# Designing a nanobody against a MORN repeat variant from Flavobacteriaceae

Target sequence: MKIVMSLGALLLTCMLSAQQPEPRMERVGEQVKATYYHDNGEIAQVGFYQDGKLHGEWKMYDNEGKKLAMGQYIEGVRTGKWFFWEADGLKEVDYEQNKISRVVKWNQGEAVVVNE

Starting nanobody, numbered sequentially along the chain: QVQLVESGGGPVEAGGSLRLSCAASGRTDSIKVMAWFRQAPGKEREFLSVLYWETGFTSIADSVKGRFTMSRDPAKITVYLQMNGLKPEDTAVYYCAASRYPIFIYDTSEDEYDDWGQGTQVTVSS

A model of the two together, with the target as the first chain:
Amino acid sequence: MKIVMSLGALLLTCMLSAQQPEPRMERVGEQVKATYYHDNGEIAQVGFYQDGKLHGEWKMYDNEGKKLAMGQYIEGVRTGKWFFWEADGLKEVDYEQNKISRVVKWNQGEAVVVNE
Amino acid sequence: QVQLVESGGGPVEAGGSLRLSCAASGRTDSIKVMAWFRQAPGKEREFLSVLYWETGFTSIADSVKGRFTMSRDPAKITVYLQMNGLKPEDTAVYYCAASRYPIFIYDTSEDEYDDWGQGTQVTVSS
């Protein structure tokens, strides 16, 4: 439902609360592409659903558009290689059926295998 | 290790409101995500909401959207669950959980949460 408000009413609404914009849902074949937003309008997360489950590539961003995480699902199950951008470097995580099988942390171009 | 302590539960009449708190202590600098779950007697634990600590981004499960809201105290490592319009079916033990990894919205896998609170009982009477 689309509500048309006067300028004065819109300004009052904004002053009373800051709200995350509504997600954008877009049908793409058998999948739904979903985009979620921070309250400042920048993209927070984007990914796909298939049959109501997380599916395909998913990406997460901070309030300034900087990547925080990227990975993928098959029918709601984490699989393959995932990336987590941390303050002290990039963490690369391999998932097998939702379980971590390997962790590599990259600090200034040097890889360190970390079993977590 | 992060320790999580929930509070604010108790008895409440249908239609009423409660505000739950979850205070974190210990190695709180590792927290990326905090979440609320609940477990009614004889049922599996149900995801309710998630908050991304660095950004403040939140999401709430469809089953309680419009009635429950998750928030945080930016000055403390504390999250809240505001519960309005409570119904008898909201009766459950409410749990706080935390993770050192970002978790995508609606990924409700409990295994991704590293630390859990002991829970606080909410009992909604008619």

All structures and outcomes here are computed predictions, not measurements.

## CDR3 around target Y73

Q: How does the starting binder respond to D107I, a mutation in CDR3?

A: The variant ranks far lower and is dropped. Binder D107 rests against target Y73, hydrogen-bonds to it and forms a salt bridge with target R78. Isoleucine can make neither polar interaction, which may explain the fall, though the variant cannot be placed reliably on the target.

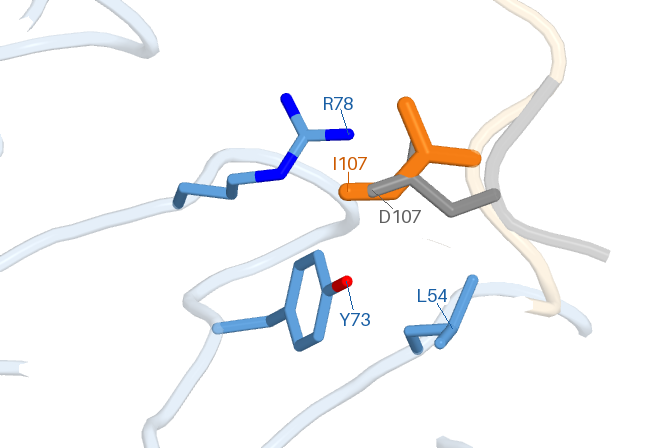
D107I laid onto the earlier pose near target L54, Y73 and R78, with the old side chain gray, the new one orange and target residues blue. Dashes in these pictures mark polar contacts in a single prediction; the text follows the consensus of the predictions, so the two can differ.

Q: What about F104V and Y106G together, both in CDR3?

A: The pair outperforms the start in silico and becomes the running best. Valine keeps the phenylalanine's contacts with target W58, M60, Y73 and W82, adds L54, and gives up Q45, K59 and A69. Binder position 106 only grazes the target before and after. Removing its ring may help the loop settle, but neither mutation can take the credit alone.

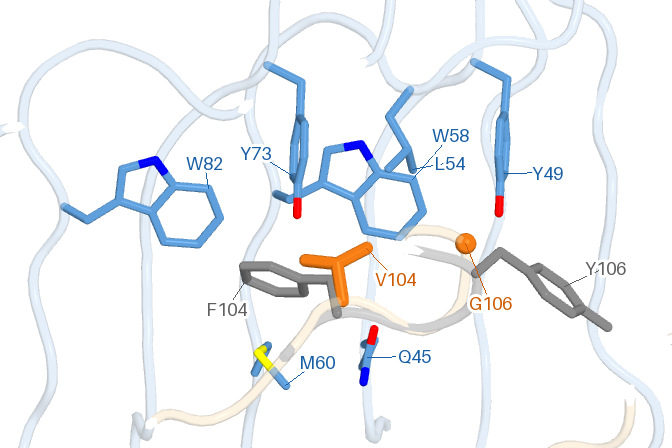
F104V and Y106G among target Q45, Y49, L54, W58, M60, Y73 and W82.

## CDR2 and CDR3 across the target's strands

Q: What does Y52K do in CDR2?

A: It ranks about level with the running best and is not kept. Lysine preserves the tyrosine's hydrogen bond to target Q45, suggesting that either polar tip can serve. Elsewhere, contacts are both gained and lost.

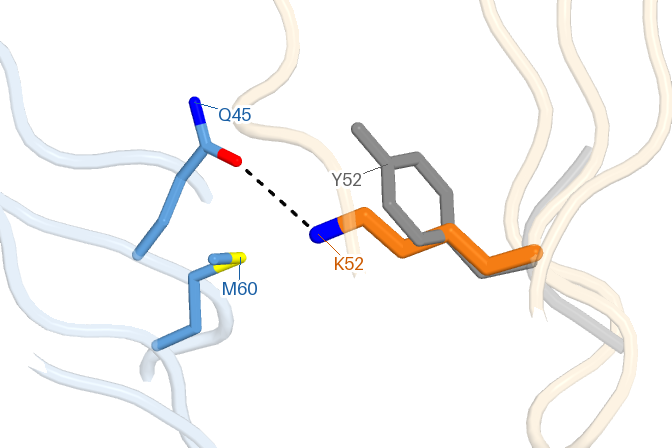
Y52K beside target Q45 and M60.

Q: How does CDR3 fare with Y101A and P102A?

A: This variant underperforms in silico and is set aside. Binder Y101 lies against target F84, K91, V93 and I100, whereas alanine makes no lasting contact. Binder A102 still meets target M60 and F84 but loses A69, and the salt bridge from binder R100 to target E116 disappears. Uncovering this largely hydrophobic surface is a likely cost, although the mutations are not tested separately.

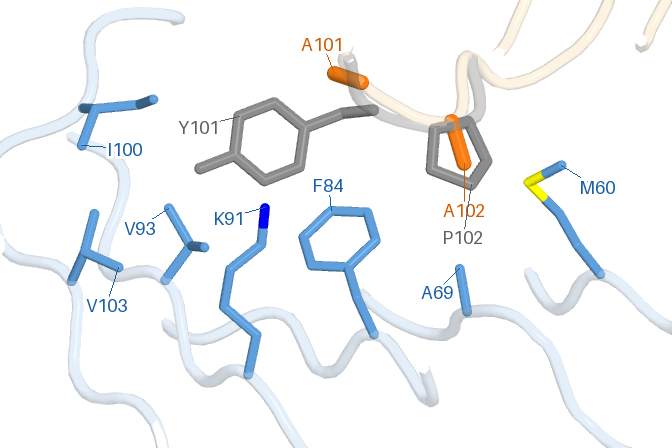
Y101A and P102A with target M60, A69, F84, K91, V93, I100 and V103.

Q: What follows from pairing Y52F in CDR2 with D107E in CDR3?

A: The variant ranks lower, so neither mutation is kept. Without its hydroxyl, binder residue 52 loses the hydrogen bond to target Q45. Glutamate at 107 retains the charge but is one carbon longer, and it loses target Y73, hydrogen bond included, while only brushing L54. Either loss could be responsible, since even conservative substitutions can break directional interactions.

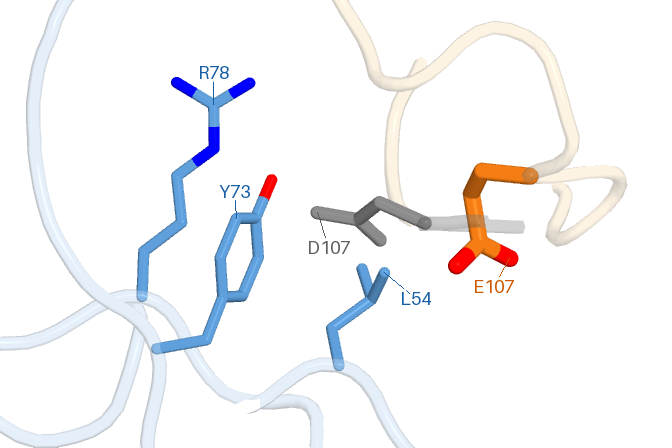
D107E near target L54, Y73 and R78.

## The CDR2 turn and the target's loops

Q: Does T55S in CDR2 change the ranking?

A: Hardly, and threonine stays. Binder T55 nestles against target H38, D62 and N63, while serine, a methyl group smaller, only skims H38. Binder F57 also loses target A44. These lost contacts do not explain the level result.

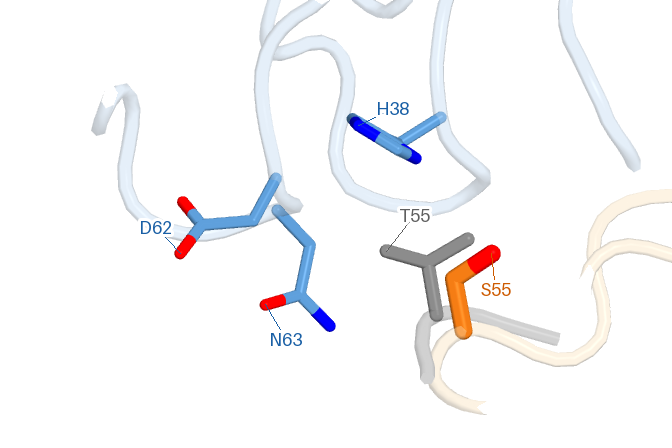
T55S beside target H38, D62 and N63.

Q: And its neighbour, E54G?

A: The ranking is essentially unchanged, and the mutation is not carried forward. Binder E54 only grazes target N63 and L68, and glycine has no persistent contact. Although binder T55 loses target N63, the glutamate seems to contribute little.

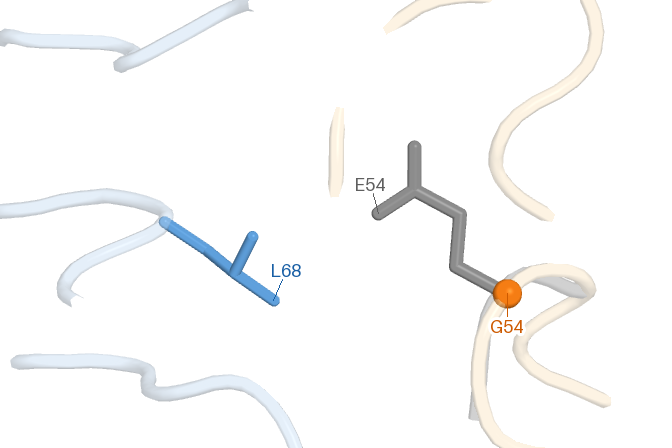
E54G near target L68.

## CDR3 near target Y73 and N98

Q: How does D107L in CDR3 compare with the running best?

A: It underperforms by a wide margin in silico and is discarded. In the running best, binder D107 sits against target L54 and Y73 and hydrogen-bonds to Y73. Leucine holds no steady contact, and the binder adopts a different pose. Together with the isoleucine and glutamate variants, this suggests that the site suits a short, polar side chain.

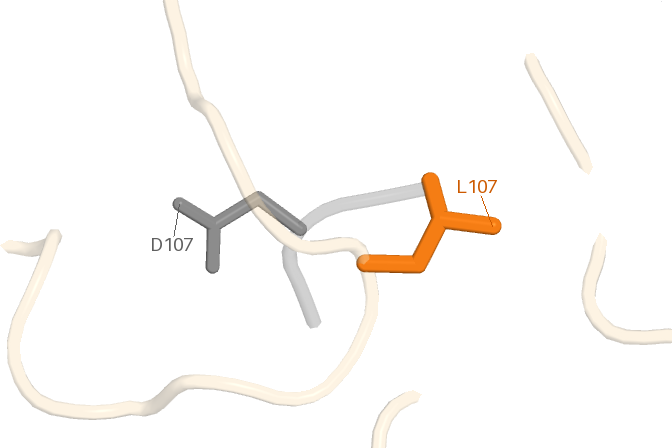
D107L, with the old binder laid onto the new pose.

Q: What about the same substitution farther along CDR3, D111L?

A: It ranks on a par with the running best, which stands. Both aspartate and leucine make only glancing contact with target N98. At the edge of the interface, exchanging a charge for a hydrocarbon apparently matters little.

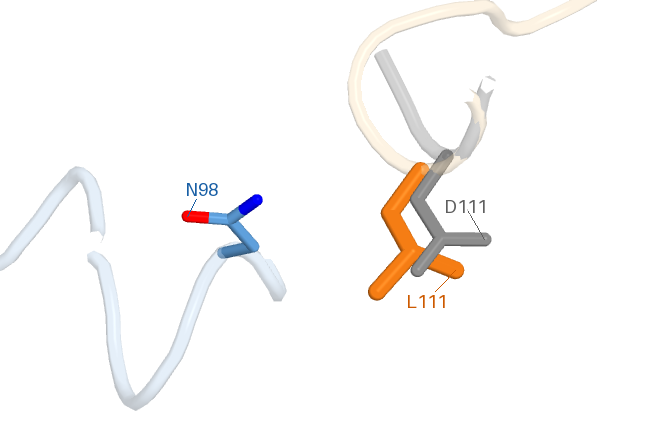
D111L beside target N98.

## CDR2 and CDR3 near target Y36 and Y37

Q: What happens when F57I in CDR2 is combined with G106F in CDR3?

A: The variant ranks far lower and is rejected. The ring of binder F57 lies against target Q20, Y37 and A44, but isoleucine only brushes Q20 and D39. Binder F106 gains target Y36, while binder T55 loses target H38, D62 and N63. CDR2 appears to come loose, whether from the missing ring, the added bulk at 106, or both.

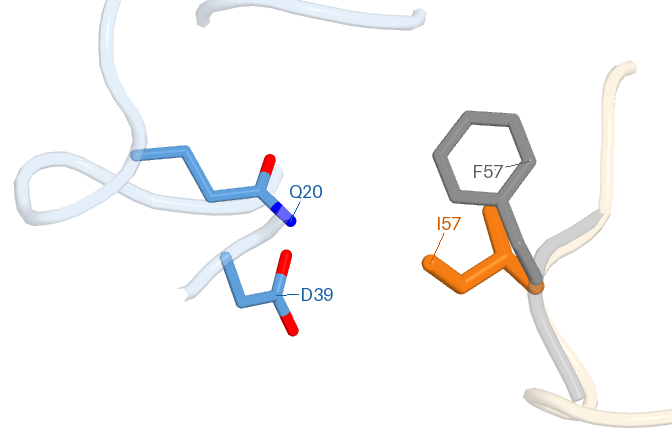
F57I near target Q20 and D39, with the old binder laid onto the new pose.

## CDR3 near target R78, F84 and E116

Q: What is the effect of P102Y in CDR3?

A: It ranks higher and joins F104V and Y106G in the running best. Tyrosine keeps the proline's contacts with target M60 and F84, reaches L68 in place of A69, and adds a backbone hydrogen bond to target R78. A broad ring plausibly suits this hydrophobic patch, and removing proline's constraint may let the backbone adjust to make that bond.

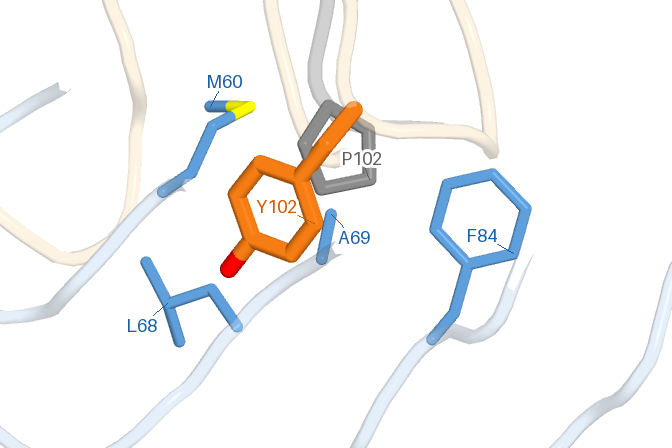
P102Y among target M60, L68, A69 and F84.

Q: How does E112I, also in CDR3, fare?

A: It underperforms in silico, so glutamate remains. Binder E112 forms a salt bridge with target R78, and isoleucine touches that arginine without balancing its charge. This is the likeliest cost, though contacts also shift elsewhere, with gains in CDR3 and losses in CDR2.

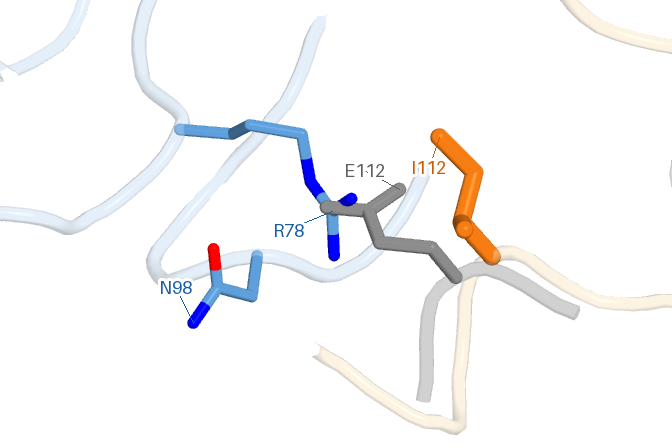
E112I with target R78 and N98.

Q: Does it matter if CDR3 swaps one positive residue for another, with R100K?

A: The variant roughly ties with the running best, and arginine is retained. In this background binder R100 scarcely reaches target E116, and lysine makes no stable contact, so there is probably little to lose.

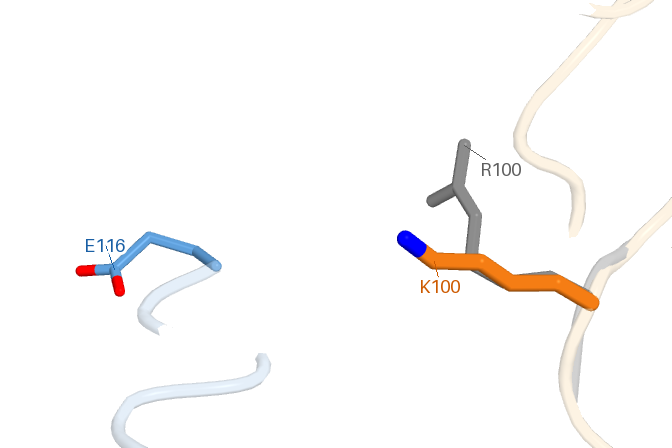
R100K near target E116.

## CDR3 on the target's aromatic surface

Q: What does V104F, restoring the original CDR3 residue, do now?

A: It outperforms the running best in silico and is carried forward. Valine touches target W58, Y73 and W82, while phenylalanine keeps these and extends to K59, M60 and A69. The ring presumably fills this hydrophobic site more completely. The earlier gain may therefore have come from Y106G, although binder residue 102 has also changed since then.

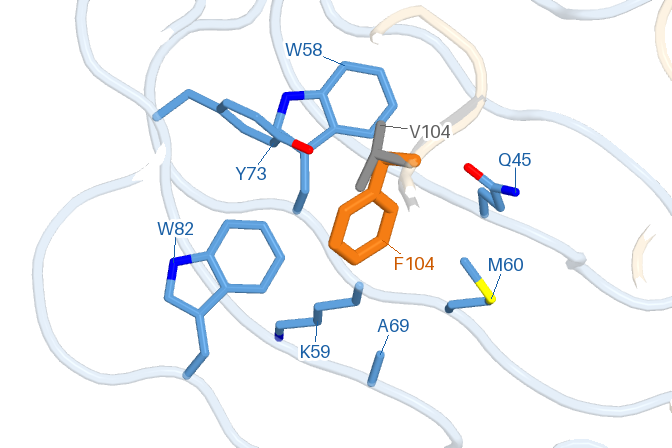
V104F among target Q45, W58, K59, M60, A69, Y73 and W82.

Q: How do Y101E and F104L perform together in CDR3?

A: They rank lower and are not adopted. Binder residue 101 trades packing against target F84 and I100 for a salt bridge with K91, which also brings it near the like charge of target E86. Leucine at 104 gains target Q45 but loses K59 and A69. Binder R100 loses its salt bridge to target E116, and binder Y102 loses target A69. Reduced aromatic packing and charge repulsion are plausible causes, but their shares cannot be separated.

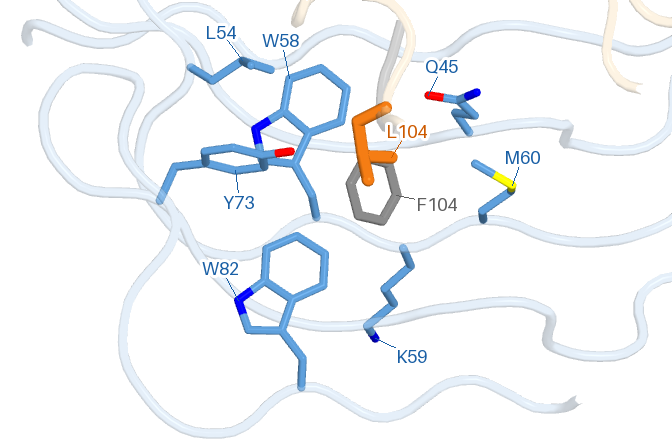
F104L among target Q45, L54, W58, K59, M60, Y73 and W82.

## The whole interface

The overall best design carries P102Y and Y106G, with phenylalanine back at 104. It ranks far higher than the start, and its interface is predicted with confidence.

Final sequence: QVQLVESGGGPVEAGGSLRLSCAASGRTDSIKVMAWFRQAPGKEREFLSVLYWETGFTSIADSVKGRFTMSRDPAKITVYLQMNGLKPEDTAVYYCAASRYYIFIGDTSEDEYDDWGQGTQVTVSS

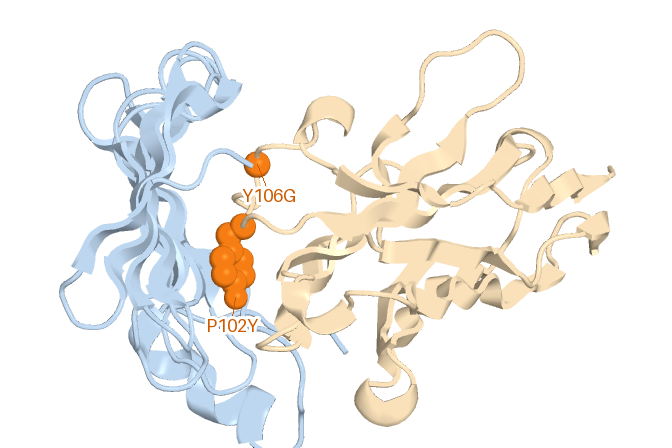
The final complex, with the target pale blue, the binder pale orange and the changes P102Y and Y106G as orange spheres.

The predictions favor aromatic CDR3 side chains on the target's hydrophobic strands: binder Y101 on target F84 and I100, binder Y102 on target M60, L68, A69 and F84, and binder F104 among target W58, M60, Y73 and W82. Binder I105, never varied, adds packing and a backbone hydrogen bond to target Q45. Glycine appears preferable to a ring at binder position 106, though only paired mutations test this.

Around that core, the predictions favor a short aspartate at binder position 107, hydrogen-bonded to target Y73, and a negative charge at 112, facing target R78. In CDR2, paired mutations point more tentatively to a ring at 57 and a hydrogen-bonding side chain at 52 for target Q45. Binder positions 54, 55, 100 and 111 tolerate the substitutions tried. The changes to avoid are hydrophobic replacements for binder D107 or E112 and, with less certainty about each one's share, removal of the binder's rings at 57, 101 and 104.